Biochemist: The target is a SnoaL-like domain-containing protein from Lentilactobacillus: MSEKEQTINQYFQLSDQASKSQAALHSIIELFADDAEIFGATGETCAGTKAITNFFTDFFNRNVKLKHLCHVFMADNHYKAEWAVSGQKKTGDLFALHGYDTYEFDSTNHIKYLKVTIAN

The starting binder is a nanobody, numbered sequentially along its chain: QVQLQESGGGLEQPGGSLRLSCATSGVPSRRLIMGWYRQAPGKQRELVATFSSRLGADYADFVEGRFTISRDNAKNTVYLQMNGLRPEDTAVYYCHAARWNVATLEELHYWGQGTQVTVSS

This is the structural model for those sequences.
Amino acid sequence: MSEKEQTINQYFQLSDQASKSQAALHSIIELFADDAEIFGATGETCAGTKAITNFFTDFFNRNVKLKHLCHVFMADNHYKAEWAVSGQKKTGDLFALHGYDTYEFDSTNHIKYLKVTIAN
Amino acid sequence: QVQLQESGGGLEQPGGSLRLSCATSGVPSRRLIMGWYRQAPGKQRELVATFSSRLGADYADFVEGRFTISRDNAKNTVYLQMNGLRPEDTAVYYCHAARWNVATLEELHYWGQGTQVTVSS
């Protein structure tokens, strides 16, 4: 398993824990480069440590339970992940989503680019 | 193995100041969520302040701006500057650290042995 594939698997493992563990929240944010960019499924963009910290903090405050399955693969010279998640919002509402991530890494194995797409 | 060592407690008058220190070993403190908790006789241990590189500083409401948490990465040491001390601040103060262990999929917690802070009435 490549170092980049390990990082992506950690990202999903941490995503399942970050709503109930500040250490997991800290660790998922640590996977990103200081100048990383996230392109979210609803068109939002986050660039840099402060924006990414706020993005994940807000996300895990709103989504109190998450369980992911993921499959990491290579396509178009990028690491990608197909994922499915079941979740519960803070309001109590249940949801399930299916999607794909595209990743780029910097030279220190930190995520520099993440694009999230919801599949239907 | 992470170890935490507190120092800097003592006896002070109301309105006075103390600076607590917590030295970490085993893991660089920048990779930890560091915190201070306190426990007065007959009370439950309560959070005072937390600090981490990604999440910043956060304080319990009772601190009311009197305490400041900070970190010196070169020394792997976290500080709690306590100003405007009140008799209600009398407690054993514990350094705390947390991190996520990806190998075991669990949040790990580490505690110091505590340092006594006493504010005369």
């Amino acid at each position: 398993m490549s170092e980049k594939e390990q990082t992506i698997n950690q990202y999903f493992q941490l995503s399942d824990q970050a709503s109930k563990s500040q250490a997991a929240l800290h660790s998922i944010i640590e996977l990103f480069a200081d100048d990383a960019e996230i392109f979210g499924a609803t068109g939002e963009t986050c660039a840099g440590t402060k924006a990414i910290t706020n993005f994940f903090t807000d996300f895990f405050n709103r989504n109190v339970k998450l369980k992911h399955l993921c499959h990491v693969f290579m396509a178009d010279n990028h690491y990608k992940a197909e994922w499915a998640v079941s979740g519960q919002k803070k309001t109590g509402d249940l949801f399930a989503l299916h999607g794909y991530d595209t990743y780029e890494f910097d030279s220190t194995n930190h995520i520099k680019y993440l694009k999230v797409t919801i599949a239907n | 193995q992470v170890q935490l060592q507190e120092s800097g407690g003592g006896l002070e008058q109301p309105g006075g100041s103390l600076r607590l220190s917590c030295a970490t070993s085993g893991v660089p403190s920048r990779r930890l969520i560091m915190g201070w908790y306190r426990q007065a006789p007959g009370k439950q241990r309560e959070l005072v302040a937390t600090f981490s590189s990604r999440l910043g500083a956060d304080y319990a409401d009772f601190v009311e701006g009197r305490f400041t948490i900070s970190r010196d990465n070169a020394k792997n040491t976290v500080y709690l500057q306590m100003n405007g001390l009140r008799p209600e601040d009398t407690a054993v103060y514990y350094c705390h650290a947390a991190r996520w262990n990806v190998a075991t999929l669990e949040e790990l917690h580490y505690w110091g042995q505590g340092t006594q802070v006493t504010v005369s009435s």

Where do they meet?

Structural biologist: Mainly on the target's helices, along Q10 to Q17 and Q22 to L31, with T49 nearby and S21 and D34 in loops. The binder's CDR3 covers Q10 to A24, while CDR1 and CDR2 gather around target H26. All structures and outcomes here come from a prediction model, not measurement, and may not reflect real binding.

Biochemist: Each step alters the current lead, initially the starting nanobody. Is the R30->H, L55->W variant predicted to bind better?

Structural biologist: No, predicted far worse. CDR1's R30 only grazes target H26, while CDR2's L55 rests against target L25 and H26. Tryptophan may be too bulky there, but the variant has no reliable placement, and neither replacement is tested alone.

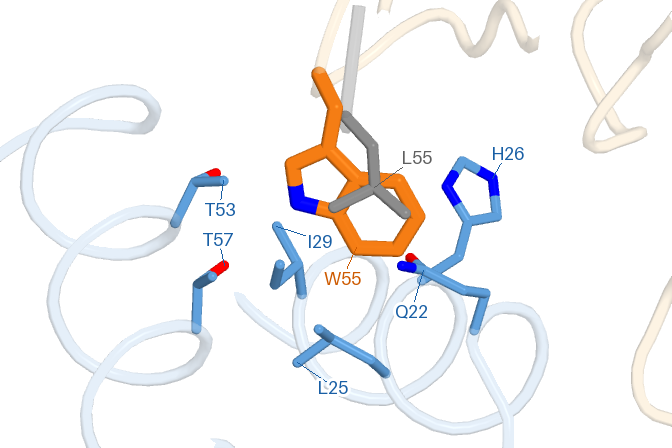
L55->W near target L25, H26 and I29, with the old side chain gray, the new one orange and target residues blue. These views use one predicted model apiece and draw its polar contacts as dashes; a bond that most other predictions lack is treated as absent in the text.

Biochemist: Would R54->G be an upgrade?

Structural biologist: No, a large predicted downgrade, with no convincing complex. CDR2's R54 lies against target H26 and I29, forms salt bridges with E30 and D34, and hydrogen-bonds to T49. Glycine offers neither reach nor charge, which probably removes an anchor.

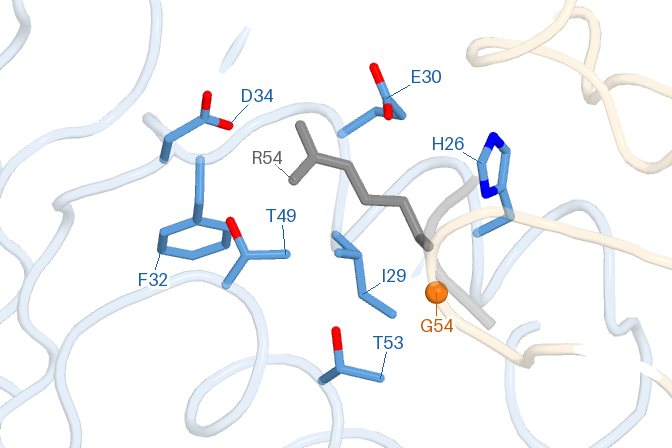
R54->G near target I29, E30, D34 and T49.

Biochemist: Briefly, V102->Y and binding?

Structural biologist: It improves predicted binding and becomes the current lead. In CDR3, valine touches only target Q10, while tyrosine also reaches L14. The larger ring plausibly buries more of that leucine's hydrophobic surface.

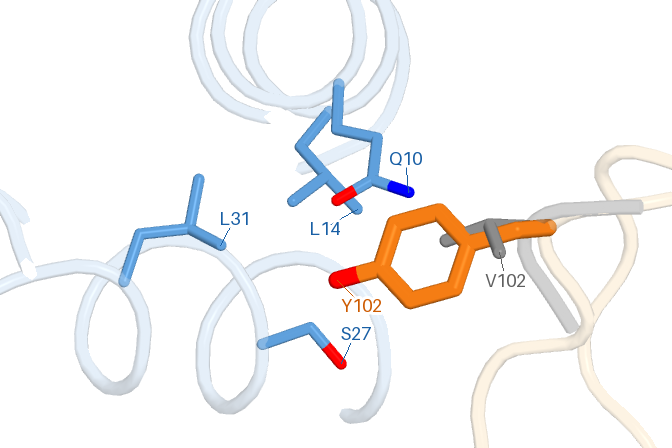
V102->Y near target Q10 and L14.

Biochemist: What is the expected effect of R54->K with L105->N?

Structural biologist: They are expected to enhance binding, and both carry forward. Lysine keeps the salt bridge to target D34, gives up T49 and adds a backbone hydrogen bond to H26. In CDR3, asparagine hydrogen-bonds to target Q13, which leucine merely touches, and the binder's Y102 backbone bonds to Q13 too. Pairing polar groups may help, though the credit cannot be divided.

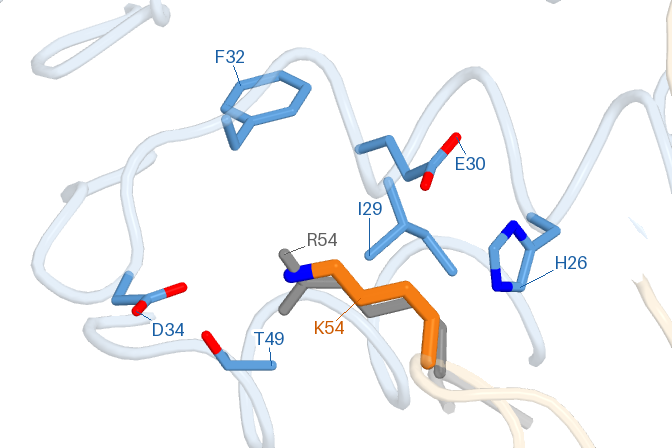
R54->K near target H26, E30, D34 and T49.

Biochemist: Is binding gained or reduced with Y102->S?

Structural biologist: Reduced, in the prediction. Serine still touches target Q10 but loses L14 and the backbone bond to Q13. The binder's N105 also leaves Q13, and its E107 loses a bond to target Q22, suggesting that the ring steadies the wider loop.

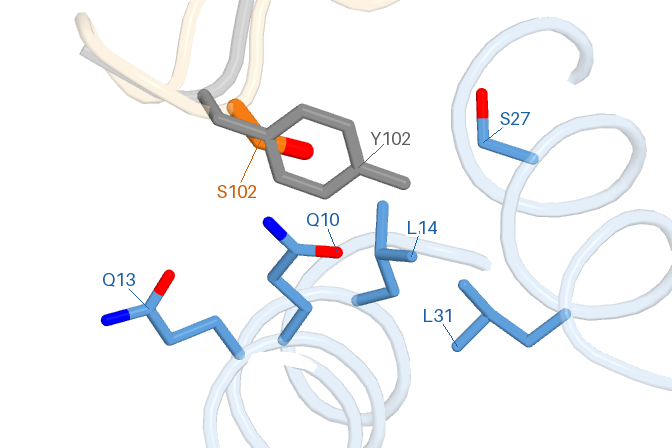
Y102->S near target Q10, Q13 and L14.

Biochemist: Where does I33->R with Y102->L stand against the current lead?

Structural biologist: Far behind in predicted binding, with no dependable pose. CDR1's I33 nestles against target Q22, A23 and H26, where a long, charged arginine may fit poorly. Leucine also removes the ring covering target Q10 and L14, so either could be responsible.

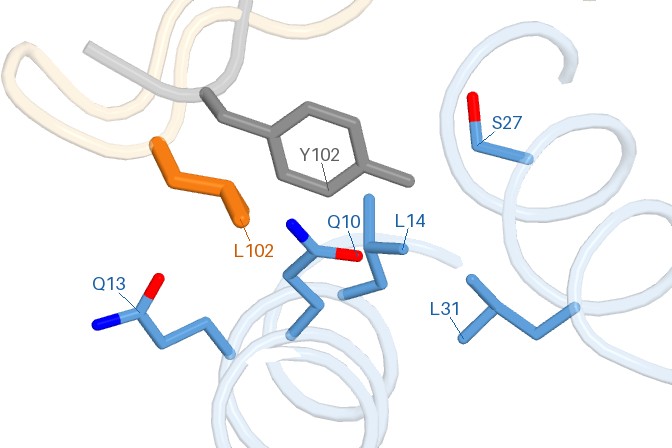
Y102->L near target Q10, Q13 and L14.

Biochemist: Is a variant with R30->N, I33->H, L55->M and N105->R predicted to bind better?

Structural biologist: No, predicted far worse. Position 30 stays peripheral, and methionine keeps leucine's contacts. But histidine only brushes target Q22 and H26, and arginine loses the hydrogen bond to Q13, although the binder's W100 gains one. Binder S53 and K54 also lose their bonds to H26. A looser hold there may matter, but no single replacement can be blamed.

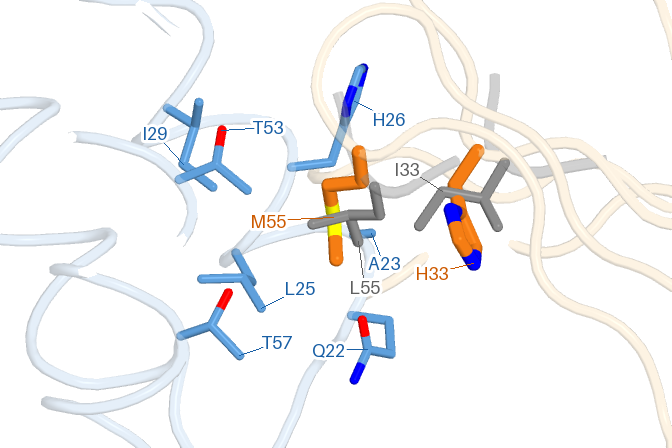
L55->M and I33->H near target Q22, A23, L25 and H26.

Biochemist: Suppose we swap in R99->P and W100->F. An upgrade?

Structural biologist: No, a predicted downgrade. In CDR3, phenylalanine keeps tryptophan's contacts with target L14, Q17, A23 and A24 but loses S21. Position 99 hardly meets A23 either way. Elsewhere, binder I33 leaves A23, and S53 and K54 lose their bonds to H26. Proline might distort the loop, though this pair cannot establish that.

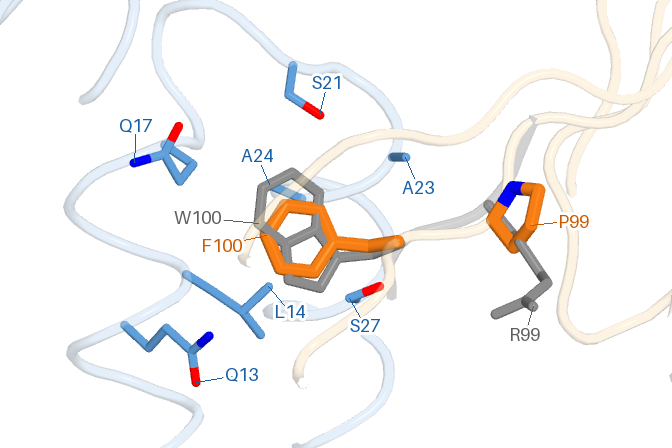
W100->F and R99->P near target L14, Q17, S21 and A23.

Biochemist: And binding with W100->L and E107->H?

Structural biologist: Severely impaired, the model predicts, and no clear pose emerges. Leucine removes the broad ring over target L14 to A24. Histidine replaces CDR3's glutamate, which hydrogen-bonds to target S21 and the backbone of Q22 and A23. Either loss could unseat the loop.

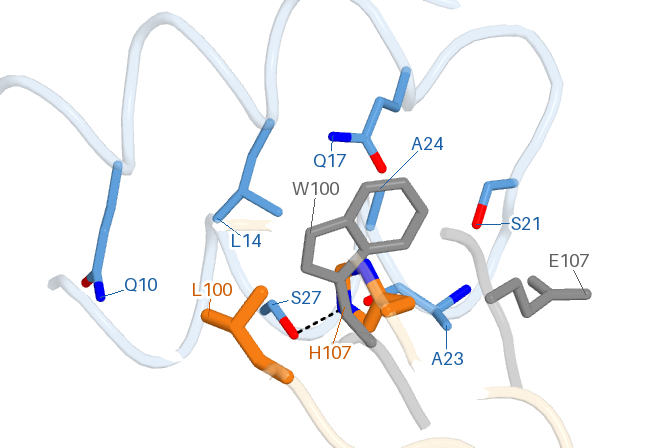
W100->L and E107->H near target L14, Q17, S21 and A23.

Biochemist: What should I expect from S52->N with N105->L?

Structural biologist: Sharply diminished predicted binding. Leucine touches target Q13 but cannot supply asparagine's hydrogen bond. CDR2's position 52 just skims target H26 before and after, yet neighbouring S53 and K54 lose their bonds to it, while binder L55 picks up target T53. The larger asparagine may displace CDR2, but its effect is not isolated.

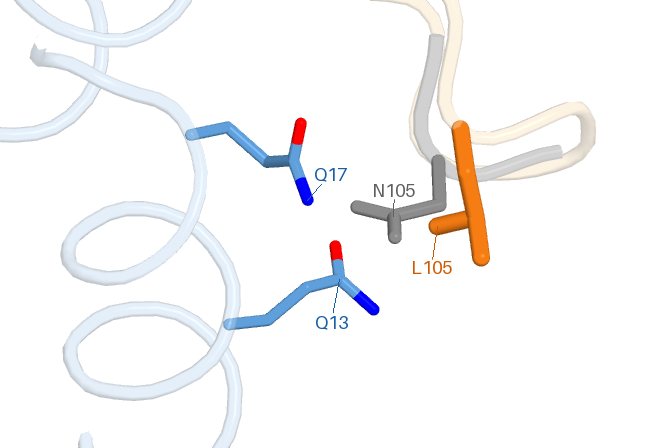
N105->L near target Q13 and Q17.

Biochemist: Do K54->R and Y102->V gain or reduce binding?

Structural biologist: They are predicted to reduce it. Arginine regains bonds to target E30 and T49 but loses the backbone bond to H26. Valine gives up target L14, and the binder's E107 loses its bonds to the Q22 and A23 backbone. Arginine's extra polar contacts apparently do not offset those losses.

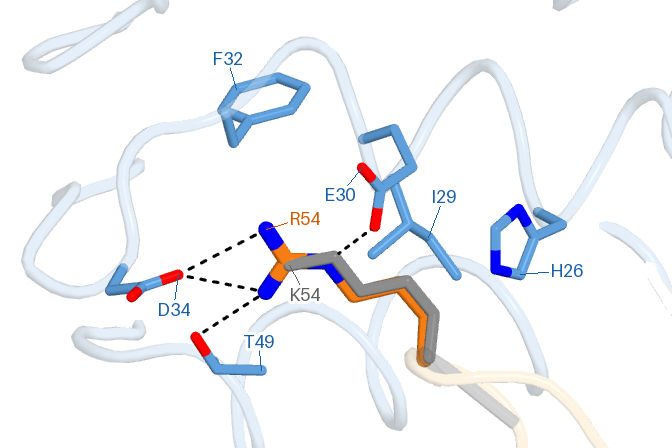
K54->R near target H26, E30, D34 and T49.

Biochemist: Where does I33->T with R99->N stand?

Structural biologist: Far behind the current lead in the prediction, without a trustworthy placement. Threonine puts a smaller, polar group where isoleucine meets target Q22, A23 and H26. Since R99 scarcely touches the target, I suspect position 33, but cannot separate the two.

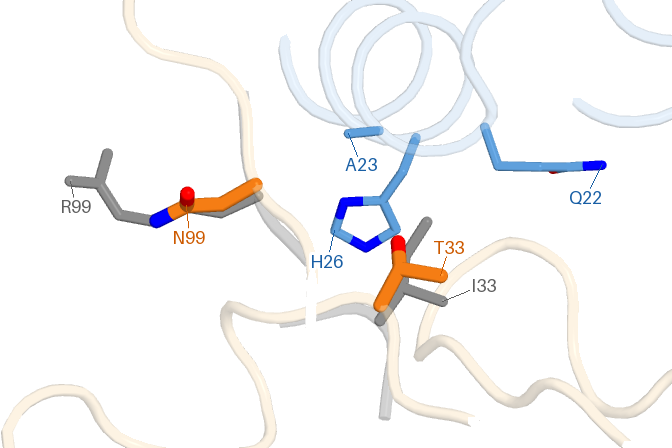
I33->T and R99->N near target Q22, A23 and H26.

Biochemist: Is the D58->K, R99->L variant predicted to be the better binder?

Structural biologist: Yes, predicted better, and it becomes the current lead. CDR2's position 58 goes from no stable contact to grazing target Q22, and 99 still only brushes A23, so their own contacts explain little. Elsewhere, binder R30 gains a backbone hydrogen bond to target H26 and a salt bridge to E30, while K54 loses its H26 bond. The benefit may be indirect.

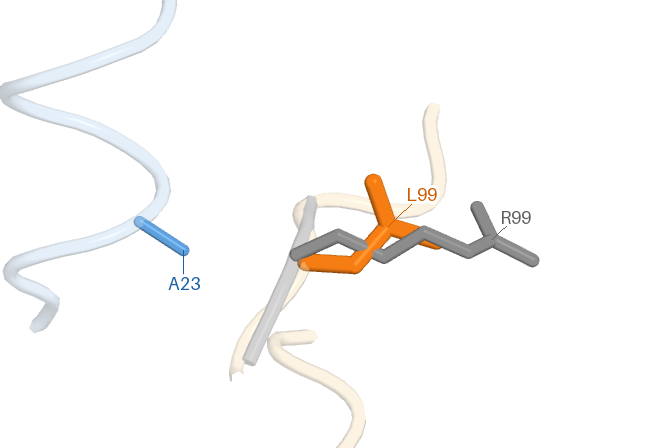
R99->L near target A23.

Biochemist: Would S52->A, L55->M, W100->F and N101->D together be an upgrade?

Structural biologist: Yes, a predicted upgrade, and all carry forward. Alanine stays against target H26 without the hydrogen bond serine makes in the current lead. Methionine trades target L25 for I29, phenylalanine trades S21 for Q13, and CDR3's position 101 remains out of steady contact. Binder S53 now bonds to target E30, while K54 leaves H26 for T49 and the F32 backbone. CDR2 seems to resettle favourably. M55 and F100 each appeared in a poorer variant earlier, so their value may depend on the accompanying replacements.

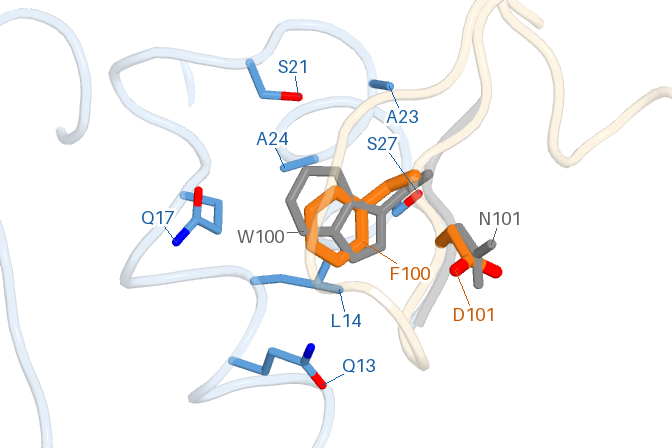
W100->F and N101->D near target Q13, L14, Q17 and A23.

Biochemist: Briefly, E107->W and binding?

Structural biologist: It greatly impairs predicted binding, leaving no credible pose. Glutamate hydrogen-bonds to target S21 and the backbone of Q22 and A23. A carboxylate suits the exposed amides at the start of a helix, whereas bulky tryptophan cannot accept those bonds, which probably explains the drop.

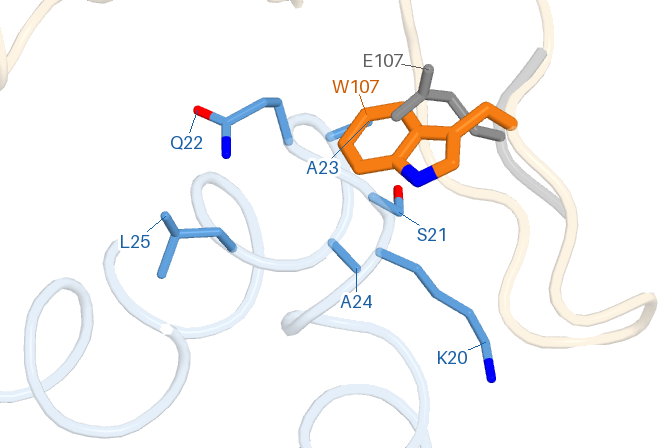
E107->W, laid onto the earlier design's pose, near target S21, Q22 and A23.

Biochemist: Which design is best overall?

Structural biologist: The one from step 14, predicted to bind far better than the start, with a confidently modelled interface. It carries S52->A, R54->K, L55->M, D58->K, R99->L, W100->F, N101->D, V102->Y and L105->N.

Its sequence is: QVQLQESGGGLEQPGGSLRLSCATSGVPSRRLIMGWYRQAPGKQRELVATFASKMGAKYADFVEGRFTISRDNAKNTVYLQMNGLRPEDTAVYYCHAALFDYATNEELHYWGQGTQVTVSS

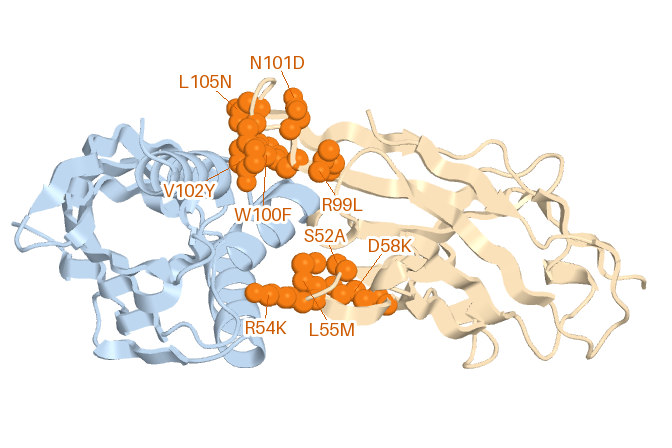
The whole final complex, with the target pale blue, the binder pale orange and side chains that differ from the start as orange spheres.

Biochemist: So what does this target want from a binder?

Structural biologist: The predictions favour positive charge facing the target's acidic E30 and D34, supplied by the binder's K54 and R30. Around target H26, they favour nonpolar side chains: I33, a small A52 and a flexible M55. In CDR3, they favour aromatic rings at 100 and 102 over target L14, asparagine at 105 to hydrogen-bond with Q13, and glutamate at 107 for S21 and the adjoining backbone.

The clearest things to avoid are glycine at 54, a small side chain at 102 and tryptophan at 107, each tested alone. Polar or charged replacements at 33 and leucine at 100 also look unfavourable, though that evidence comes only from combinations.